The surface this binder covers on bacterial N-acetylglutamate synthase runs from a glycine-rich loop, past the side of a helix, into a cleft floored by strands. The binder is a 71-residue miniprotein that meets it with two helices and a C-terminal tail.

Target sequence: MAEFRIETPRLVLRDWRGEDWPPFFAGTNTPAVMRWLGGVMDQAAEDGARERLEGYARTHGHTFWAVERKADGAILGFCGLKKCNQAGGPLGDFEIGWRLREDAWGQGFAREAAEAAMAAGFEHFGAPHIVALTVDGNAASWGLMRRLGMERRADLDFANADFDPVSGRIIVYSITRAQWQAGRA

Starting binder sequence: GEIEVDAIDPQGRRRRYRFELKDATPADLRAARIVAVEYLERHLPSNKVDADELARLLQDFVVARGREFLN

The two are predicted to dock like this:
């Protein structure tokens, strides 16, 4: 049975398998990785995250995919596309997301995965533009958004108390198909 | 549970949308209605509404219960 798959020089982005989840959560559900993301999840939150990621693939044909490193088969985290469903946010737009285990940081893996996911969004899924969401304090994450060629959209900022208990502000970056095509030249 | 939303299409016609949402509390239904209204306000003017896609988005929203992913 065919599964959705994107290959890069060092990575595979693919649909989740049952055996991915233990190493995925062991590697990414840590204080360092979850610092800006609501903190370390309990078992119920892990089960919910798995259910959502598997569900997006079933209902939309895309999700935040499992990121497998080719060299050793390690599950590094996730990267991919969903439809934004946060109230106040850019509802229905393609949203790119990533989350990699700490020992995979600083090696260009997140950028490599995100560039591939972004290309799939524009070329395979027909996205007219792609958004990415983070909080102001997560400079590593919005720094990657900038390196991907995304522009800051302060006009699209919205509130979500789950991630910033004082203001609940989510910041938005976006890239249109035309911007993406121009940056490839 | 079920929600119902009225909107006005680009031709000025009223459209009524109904969505059945699995495992939704009354609070989930109220929040989902707000999301549906926001979605329709963003997408109806450009005639880019797919009711089946919106139904899926709303069910995803209810499952997430405000705990969606962030970068």
């Amino acid at each position: 049975m065919a599964e959705f798959r994107i290959e890069t020089p060092r990575l595979v982005l693919r649909d989740w398998r049952g055996e991915d989840w233990p190493p995925f959560f062991a590697g990414t559900n840590t204080p360092a990785v979850m610092r800006w993301l609501g903190g370390v999840m309990d078992q119920a939150a892990e089960d919910g995250a798995r259910e959502r990621l598997e569900g997006y693939a079933r209902t939309h044909g895309h999700t935040f995919w499992a990121v497998e490193r080719k060299a050793d088969g390690a599950i590094l985290g996730f990267c991919g596309l969903k439809k934004c469903n946060q109230a106040g946010g850019p509802l229905g737009d393609f949203e790119i997301g990533w989350r990699l285990r700490e020992d995979a940081w600083g090696q260009g893996f997140a950028r490599e995965a995100a560039e591939a996911a972004m290309a799939a969004g524009f070329e395979h899924f027909g996205a007219p533009h792609i958004v990415a969401l983070t909080v102001d304090g997560n400079a590593a994450s919005w720094g990657l958004m900038r390196r991907l060629g995304m522009e800051r959209r302060a006009d699209l900022d919205f509130a979500n108390a789950d991630f910033d208990p004082v203001s609940g502000r989510i910041i938005v970056y976006s890239i249109t198909r035309a911007q993406w095509q121009a940056g490839r030249a | 549970g079920e929600i119902e939303v009225d909107a006005i299409d680009p031709q000025g016609r009223r459209r009524r949308y109904r969505f059945e949402l699995k495992d939704a509390t009354p609070a989930d239904l109220r929040a989902a209605r707000i999301v549906a209204v926001e979605y329709l306000e963003r997408h109806l003017p450009s005639n880019k509404v797919d009711a089946d896609e919106l139904a899926r988005l709303l069910q995803d929203f209810v499952v997430a219960r405000g705990r969606e992913f962030l970068n």

Every structure and binding outcome here comes from a model, and none is measured. Each trial mutates the working design, the best binder so far, and is compared with it.

Can you tell me whether a variant with L57I, F61H and F69E binds less or more avidly than the starting design? Less avidly, by prediction. The tail's F69 sits among the target's A49, R52, L53, Y56, F64 and F78, a largely hydrophobic pocket where burying glutamate is probably costly. But the variant cannot be placed reliably, and the mutations in the second helix, near target N85, may share the blame.

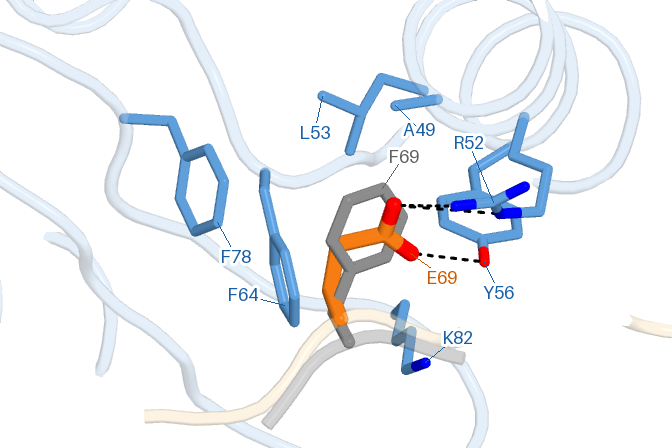
F69E beside target L53, Y56, F64 and F78, with the old side chain gray, the new one orange and target residues blue. In every panel, a dashed line is a polar contact in that particular model; a bond that most other predictions lack is treated as absent in the text.

Suppose we introduce D60Y. Is binding predicted to drop? Yes, it is. On the binder's second helix, D60 rests against target Y56 and hydrogen-bonds to target H60. Tyrosine removes the charge and adds a bulky ring, so this spot may prefer something short and polar, although the variant's own contacts are uncertain.

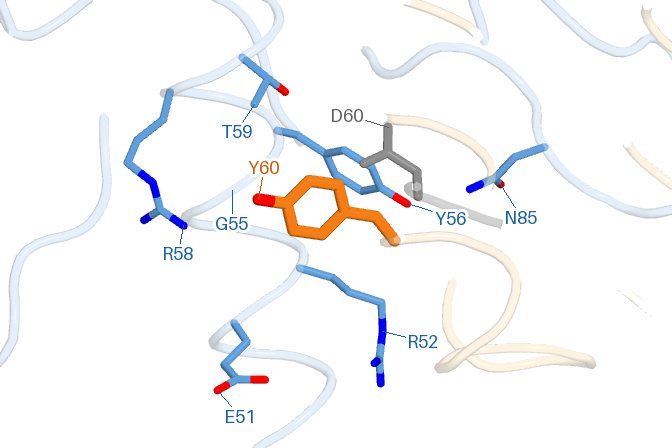
D60Y with target R52, Y56, T59 and N85.

True or false: a variant with E38Q and E68P binds about as well as the working design? False; it is predicted to bind far better. In the first helix, Q38 keeps glutamate's hydrogen bond to the backbone of target G88. In the tail, P68 gives up a salt bridge to target K82 and hydrogen bonds to Y56 and N85, and lies against target Q86 and F163. Meanwhile, binder R42 trades a bond to the target's G89 backbone for a salt bridge with D93.

Proline restricts the backbone and may hold the tail in a useful shape, but neither mutation is tested alone. Both are carried forward.

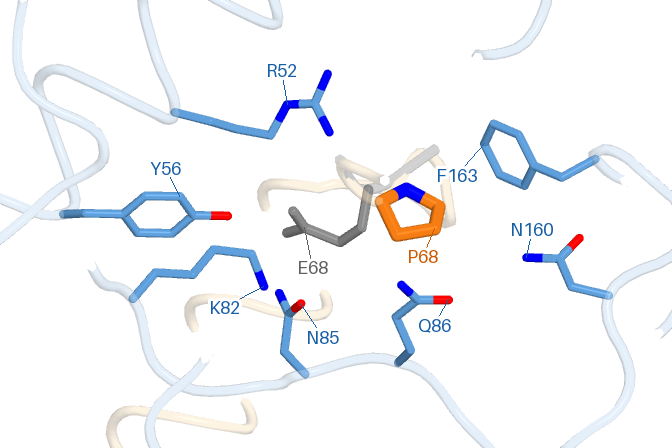
E68P with target Y56, K82, N85, Q86 and F163.

Would you expect V63A to help the binder engage the target? Yes, it is predicted to help. Valine on the second helix presses against target R52, while alanine only grazes it. Trimming the branched side chain may ease crowding, and alanine also suits a helix better. A63 joins the working design.

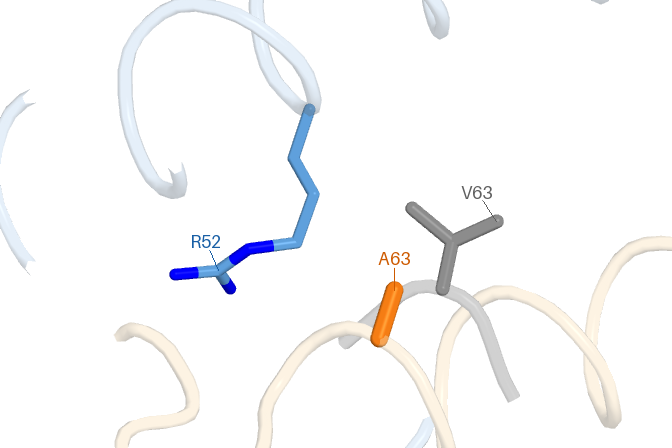
V63A next to target R52.

Does a variant with R42V, D60T and F69W bind less or more avidly than the working design? Far less avidly, the model says. Valine cannot reproduce R42's salt bridge to target D93, threonine may miss the hydrogen bonds D60 now makes to target Y56 and N85, and tryptophan may overfill the pocket holding F69. With no dependable structure for the variant, we cannot separate these possibilities.

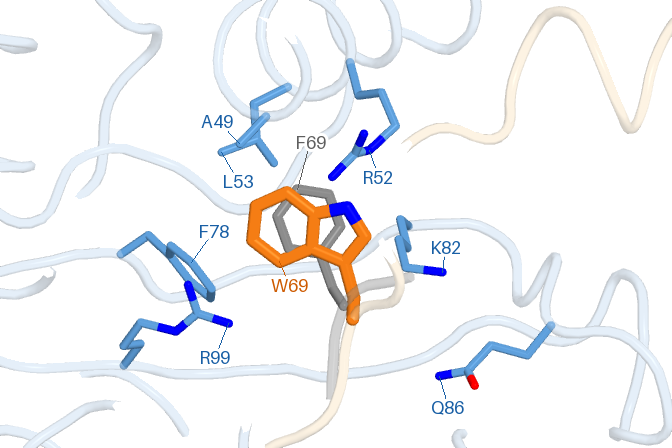
F69W among target A49, R52, L53, F78 and K82.

Assume R67Q and N71Y enter the tail. Is binding predicted to fall? Yes, it falls. R67 hydrogen-bonds to the target backbone at G38 and G39, whereas glutamine leans on target R52. The terminal N71 reaches into the cleft and bonds to the backbone of target I96, W98 and L133; tyrosine loses those bonds and lies against F64, K82, E95 and L133. The binder also shifts, perhaps to accommodate the ring, though either mutation could contribute.

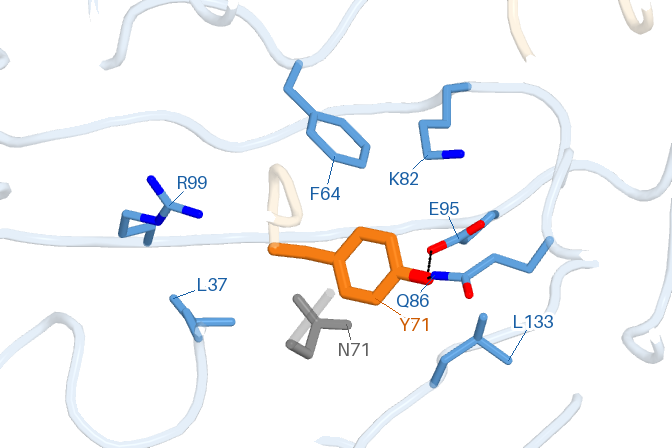
N71Y, with the old binder laid onto the new pose, near target F64, K82, E95 and L133.

Here is a claim: Q38V leaves binding about the same. True or false? False; predicted binding is far worse. Valine's side chain cannot make the hydrogen bond that Q38 offers the backbone of target G88, and its branching suits the first helix poorly. Either could explain why the model finds no convincing placement.

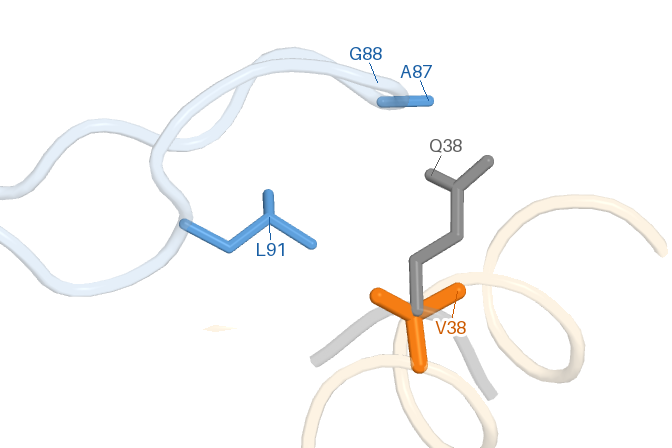
Q38V beside target A87, G88 and L91.

Should D60N with F69L help the binder engage? No, the pair is predicted to hinder it severely. Asparagine keeps roughly the shape of D60 beside target Y56 and N85 but removes its charge. Leucine stays hydrophobic but lacks the ring that F69 sets among target Y56, F64 and F78. Charge, pocket filling or both may matter; the new contacts are unresolved.

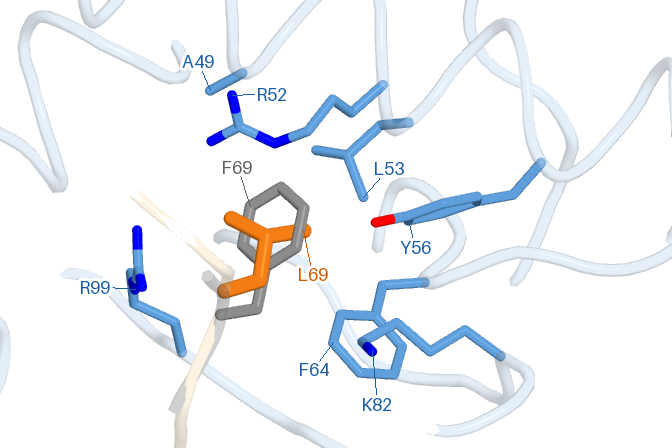
F69L among target A49, R52, L53, Y56 and F64.

Would you say the R42F variant binds less or more avidly than the working design? Much less avidly, as computed. From the first helix, arginine lies along target P90 and L91, hydrogen-bonds to the L91 backbone and pairs with D93. Phenylalanine makes no lasting contact, and binder Y39 also loses its hold on target L91. This loop apparently rewards arginine's reach and charged tip, which a hydrophobic ring cannot replace.

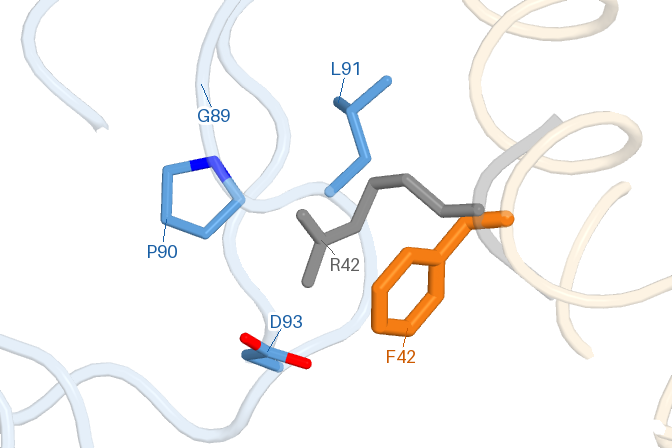
R42F with target G89, P90, L91 and D93.

Imagine Q38M and D60N together. Is binding expected to drop? Yes, steeply, and no trustworthy bound arrangement emerges. Methionine has about glutamine's length but lacks the amide that bonds to target G88, which fits the earlier valine result. D60N again removes a charge near target Y56 and N85, but because it comes with a partner, its own cost is unknown.

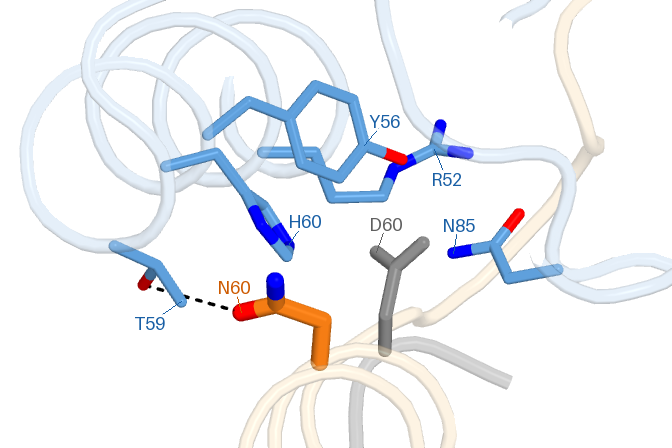
D60N with target R52, Y56, H60 and N85.

True or false: Y39I with L57F binds about as well as the working design? False; modelled binding is far worse. Binder Y39 and L57 approach target L91 from different helices, and L57 also touches target N85. Shrinking one side chain while enlarging the other may spoil this fit, though the variant's position is too uncertain to show it.

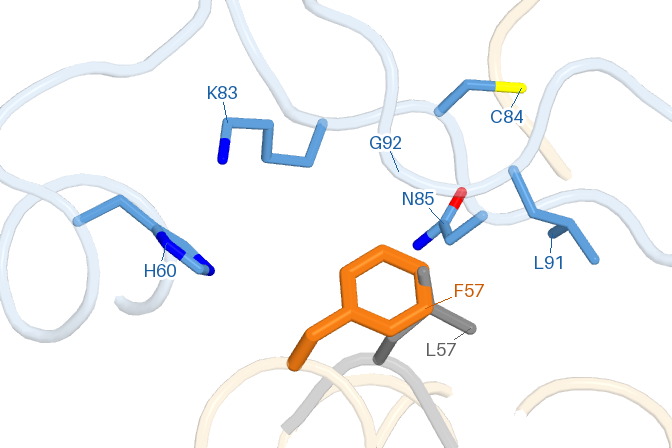
L57F beside target K83, N85, L91 and G92.

Do you expect A64D, P68I and N71L to improve engagement? No, they are predicted to weaken it greatly. On the second helix, D64 gains a salt bridge with target R52 and hydrogen bonds to Y56 and N85. However, I68 loses proline's contacts with target Q86 and F163, and L71 merely brushes the cleft where asparagine was hydrogen-bonded. The losses in the tail seem to outweigh any gain on the helix.

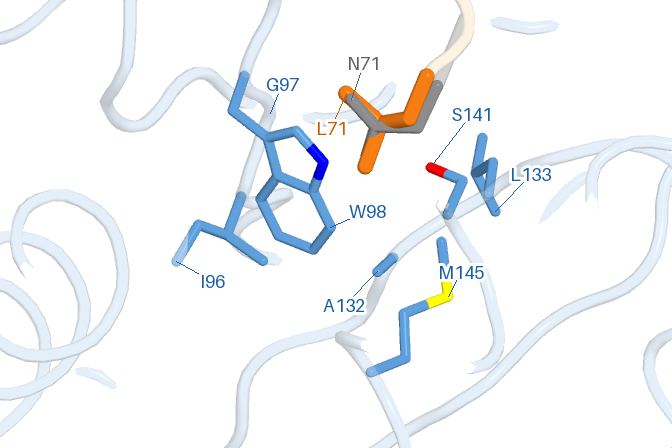
N71L among target I96, G97, W98, L133 and S141.

Can you say whether E53D with R56A binds less or more avidly than the working design? More avidly, according to the prediction. Both shorten side chains on the second helix. D53 loses glutamate's salt bridge to target K83, and A56 only skims target T59, where arginine had rested. These contacts do not explain the gain. Both mutations pass into the working design.

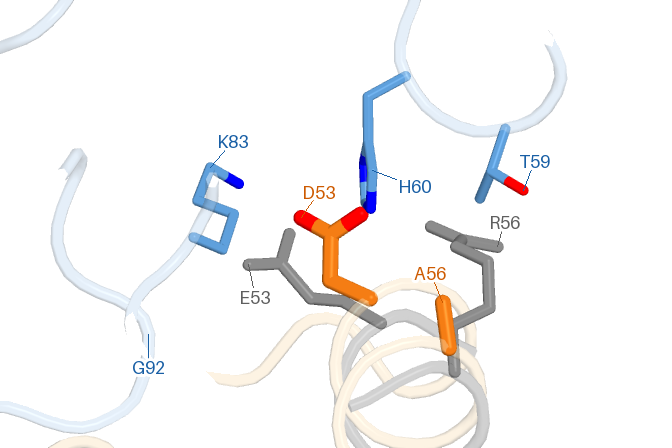
E53D and R56A with target T59, H60, K83 and G92.

Suppose we make D53E, L57I and R65K. Is binding predicted to drop? No, it is predicted to rise. The longer E53 recovers the salt bridge with target K83, and I57 lies against target K83 and N85, where leucine touched N85 and L91. Binder position 65, in the tail, has no stable contact with either side chain. A better fit around K83 is plausible, but no single mutation can take the credit. All three are kept.

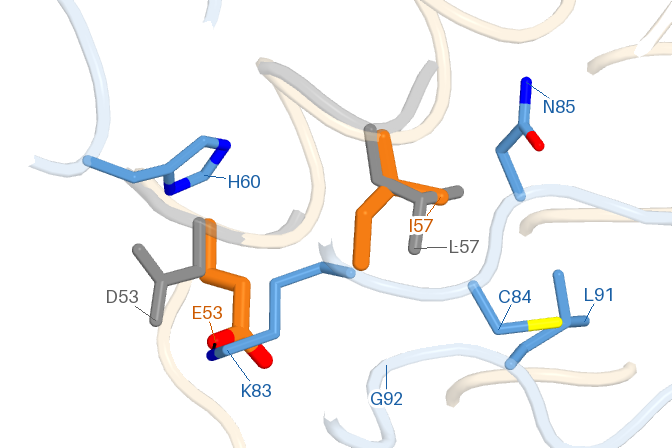
L57I and D53E with target H60, K83, N85 and L91.

Consider the claim that N71M makes little difference. Is it true? No; computed binding is far worse. The residue's backbone still bonds to target L133, T134, N138 and S141, and methionine finds hydrophobic company in target F64 and F78. Gone are the side-chain hydrogen bonds to the backbone of target I96 and W98, along with the contact with M145. This suggests that the cleft needs a polar partner for its backbone groups more than extra hydrophobic contact.

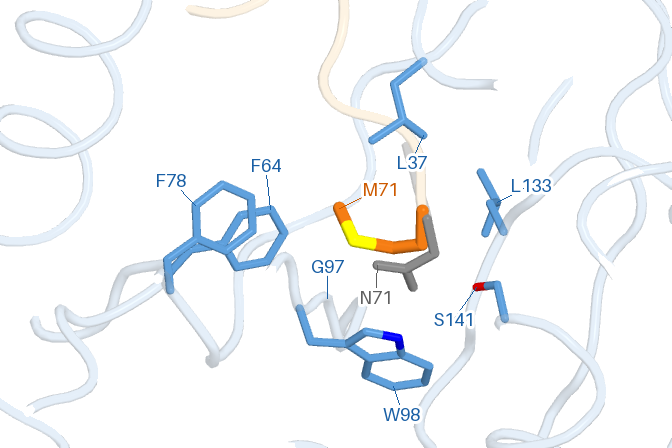
N71M among target F64, F78, G97, W98 and L133.

Would R42N with R67Y help this binder engage the target? No, predicted engagement suffers badly. The short N42 loses arginine's contacts with target P90, L91 and D93. Y67 leaves target G38, G39 and M41 and bonds to R52 through its own backbone. Binder Q38 gains contacts along the target's G88 loop, apparently too little to compensate. The result echoes R42F, though either lost arginine may matter.

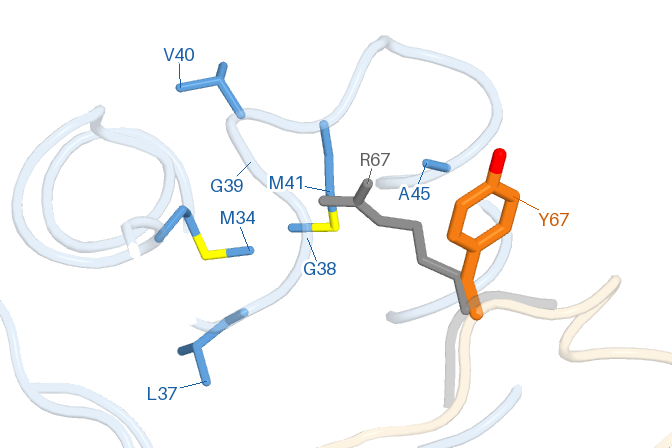
R67Y beside target L37, G38, G39 and M41.

The best design overall carries E38Q, R56A, L57I, V63A, R65K and E68P, with position 53 back at glutamate. It has a confidently modelled interface and is predicted to bind far better than the start.

Final binder sequence: GEIEVDAIDPQGRRRRYRFELKDATPADLRAARIVAVQYLERHLPSNKVDADELAAILQDFVAAKGRPFLN

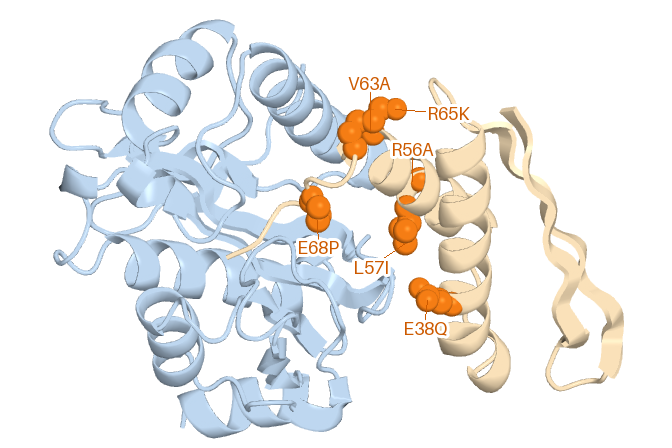
The whole final complex, with the target pale blue, the binder pale orange and side chains that differ from the start as orange spheres.

So what does this target want from a binder? In the tail, the predictions favor asparagine at 71 to hydrogen-bond inside the cleft. On evidence from combined mutations, they also favor phenylalanine at 69 for the hydrophobic pocket, proline at 68 and arginine at 67. Binder L70 adds hydrophobic contact, though it is untested.

On the first helix, they favor glutamine at 38 for the target's G88 backbone and arginine at 42 for its D93, with binder Y39 against target L91. On the second, they favor small alanine at 63 and, less certainly, alanine at 56, aspartate at 60, and glutamate at 53 with isoleucine at 57 around target K83. They argue against tyrosine at 60 and, most clearly, against trading the polar side chains at 38, 42 and 71 for hydrophobic ones.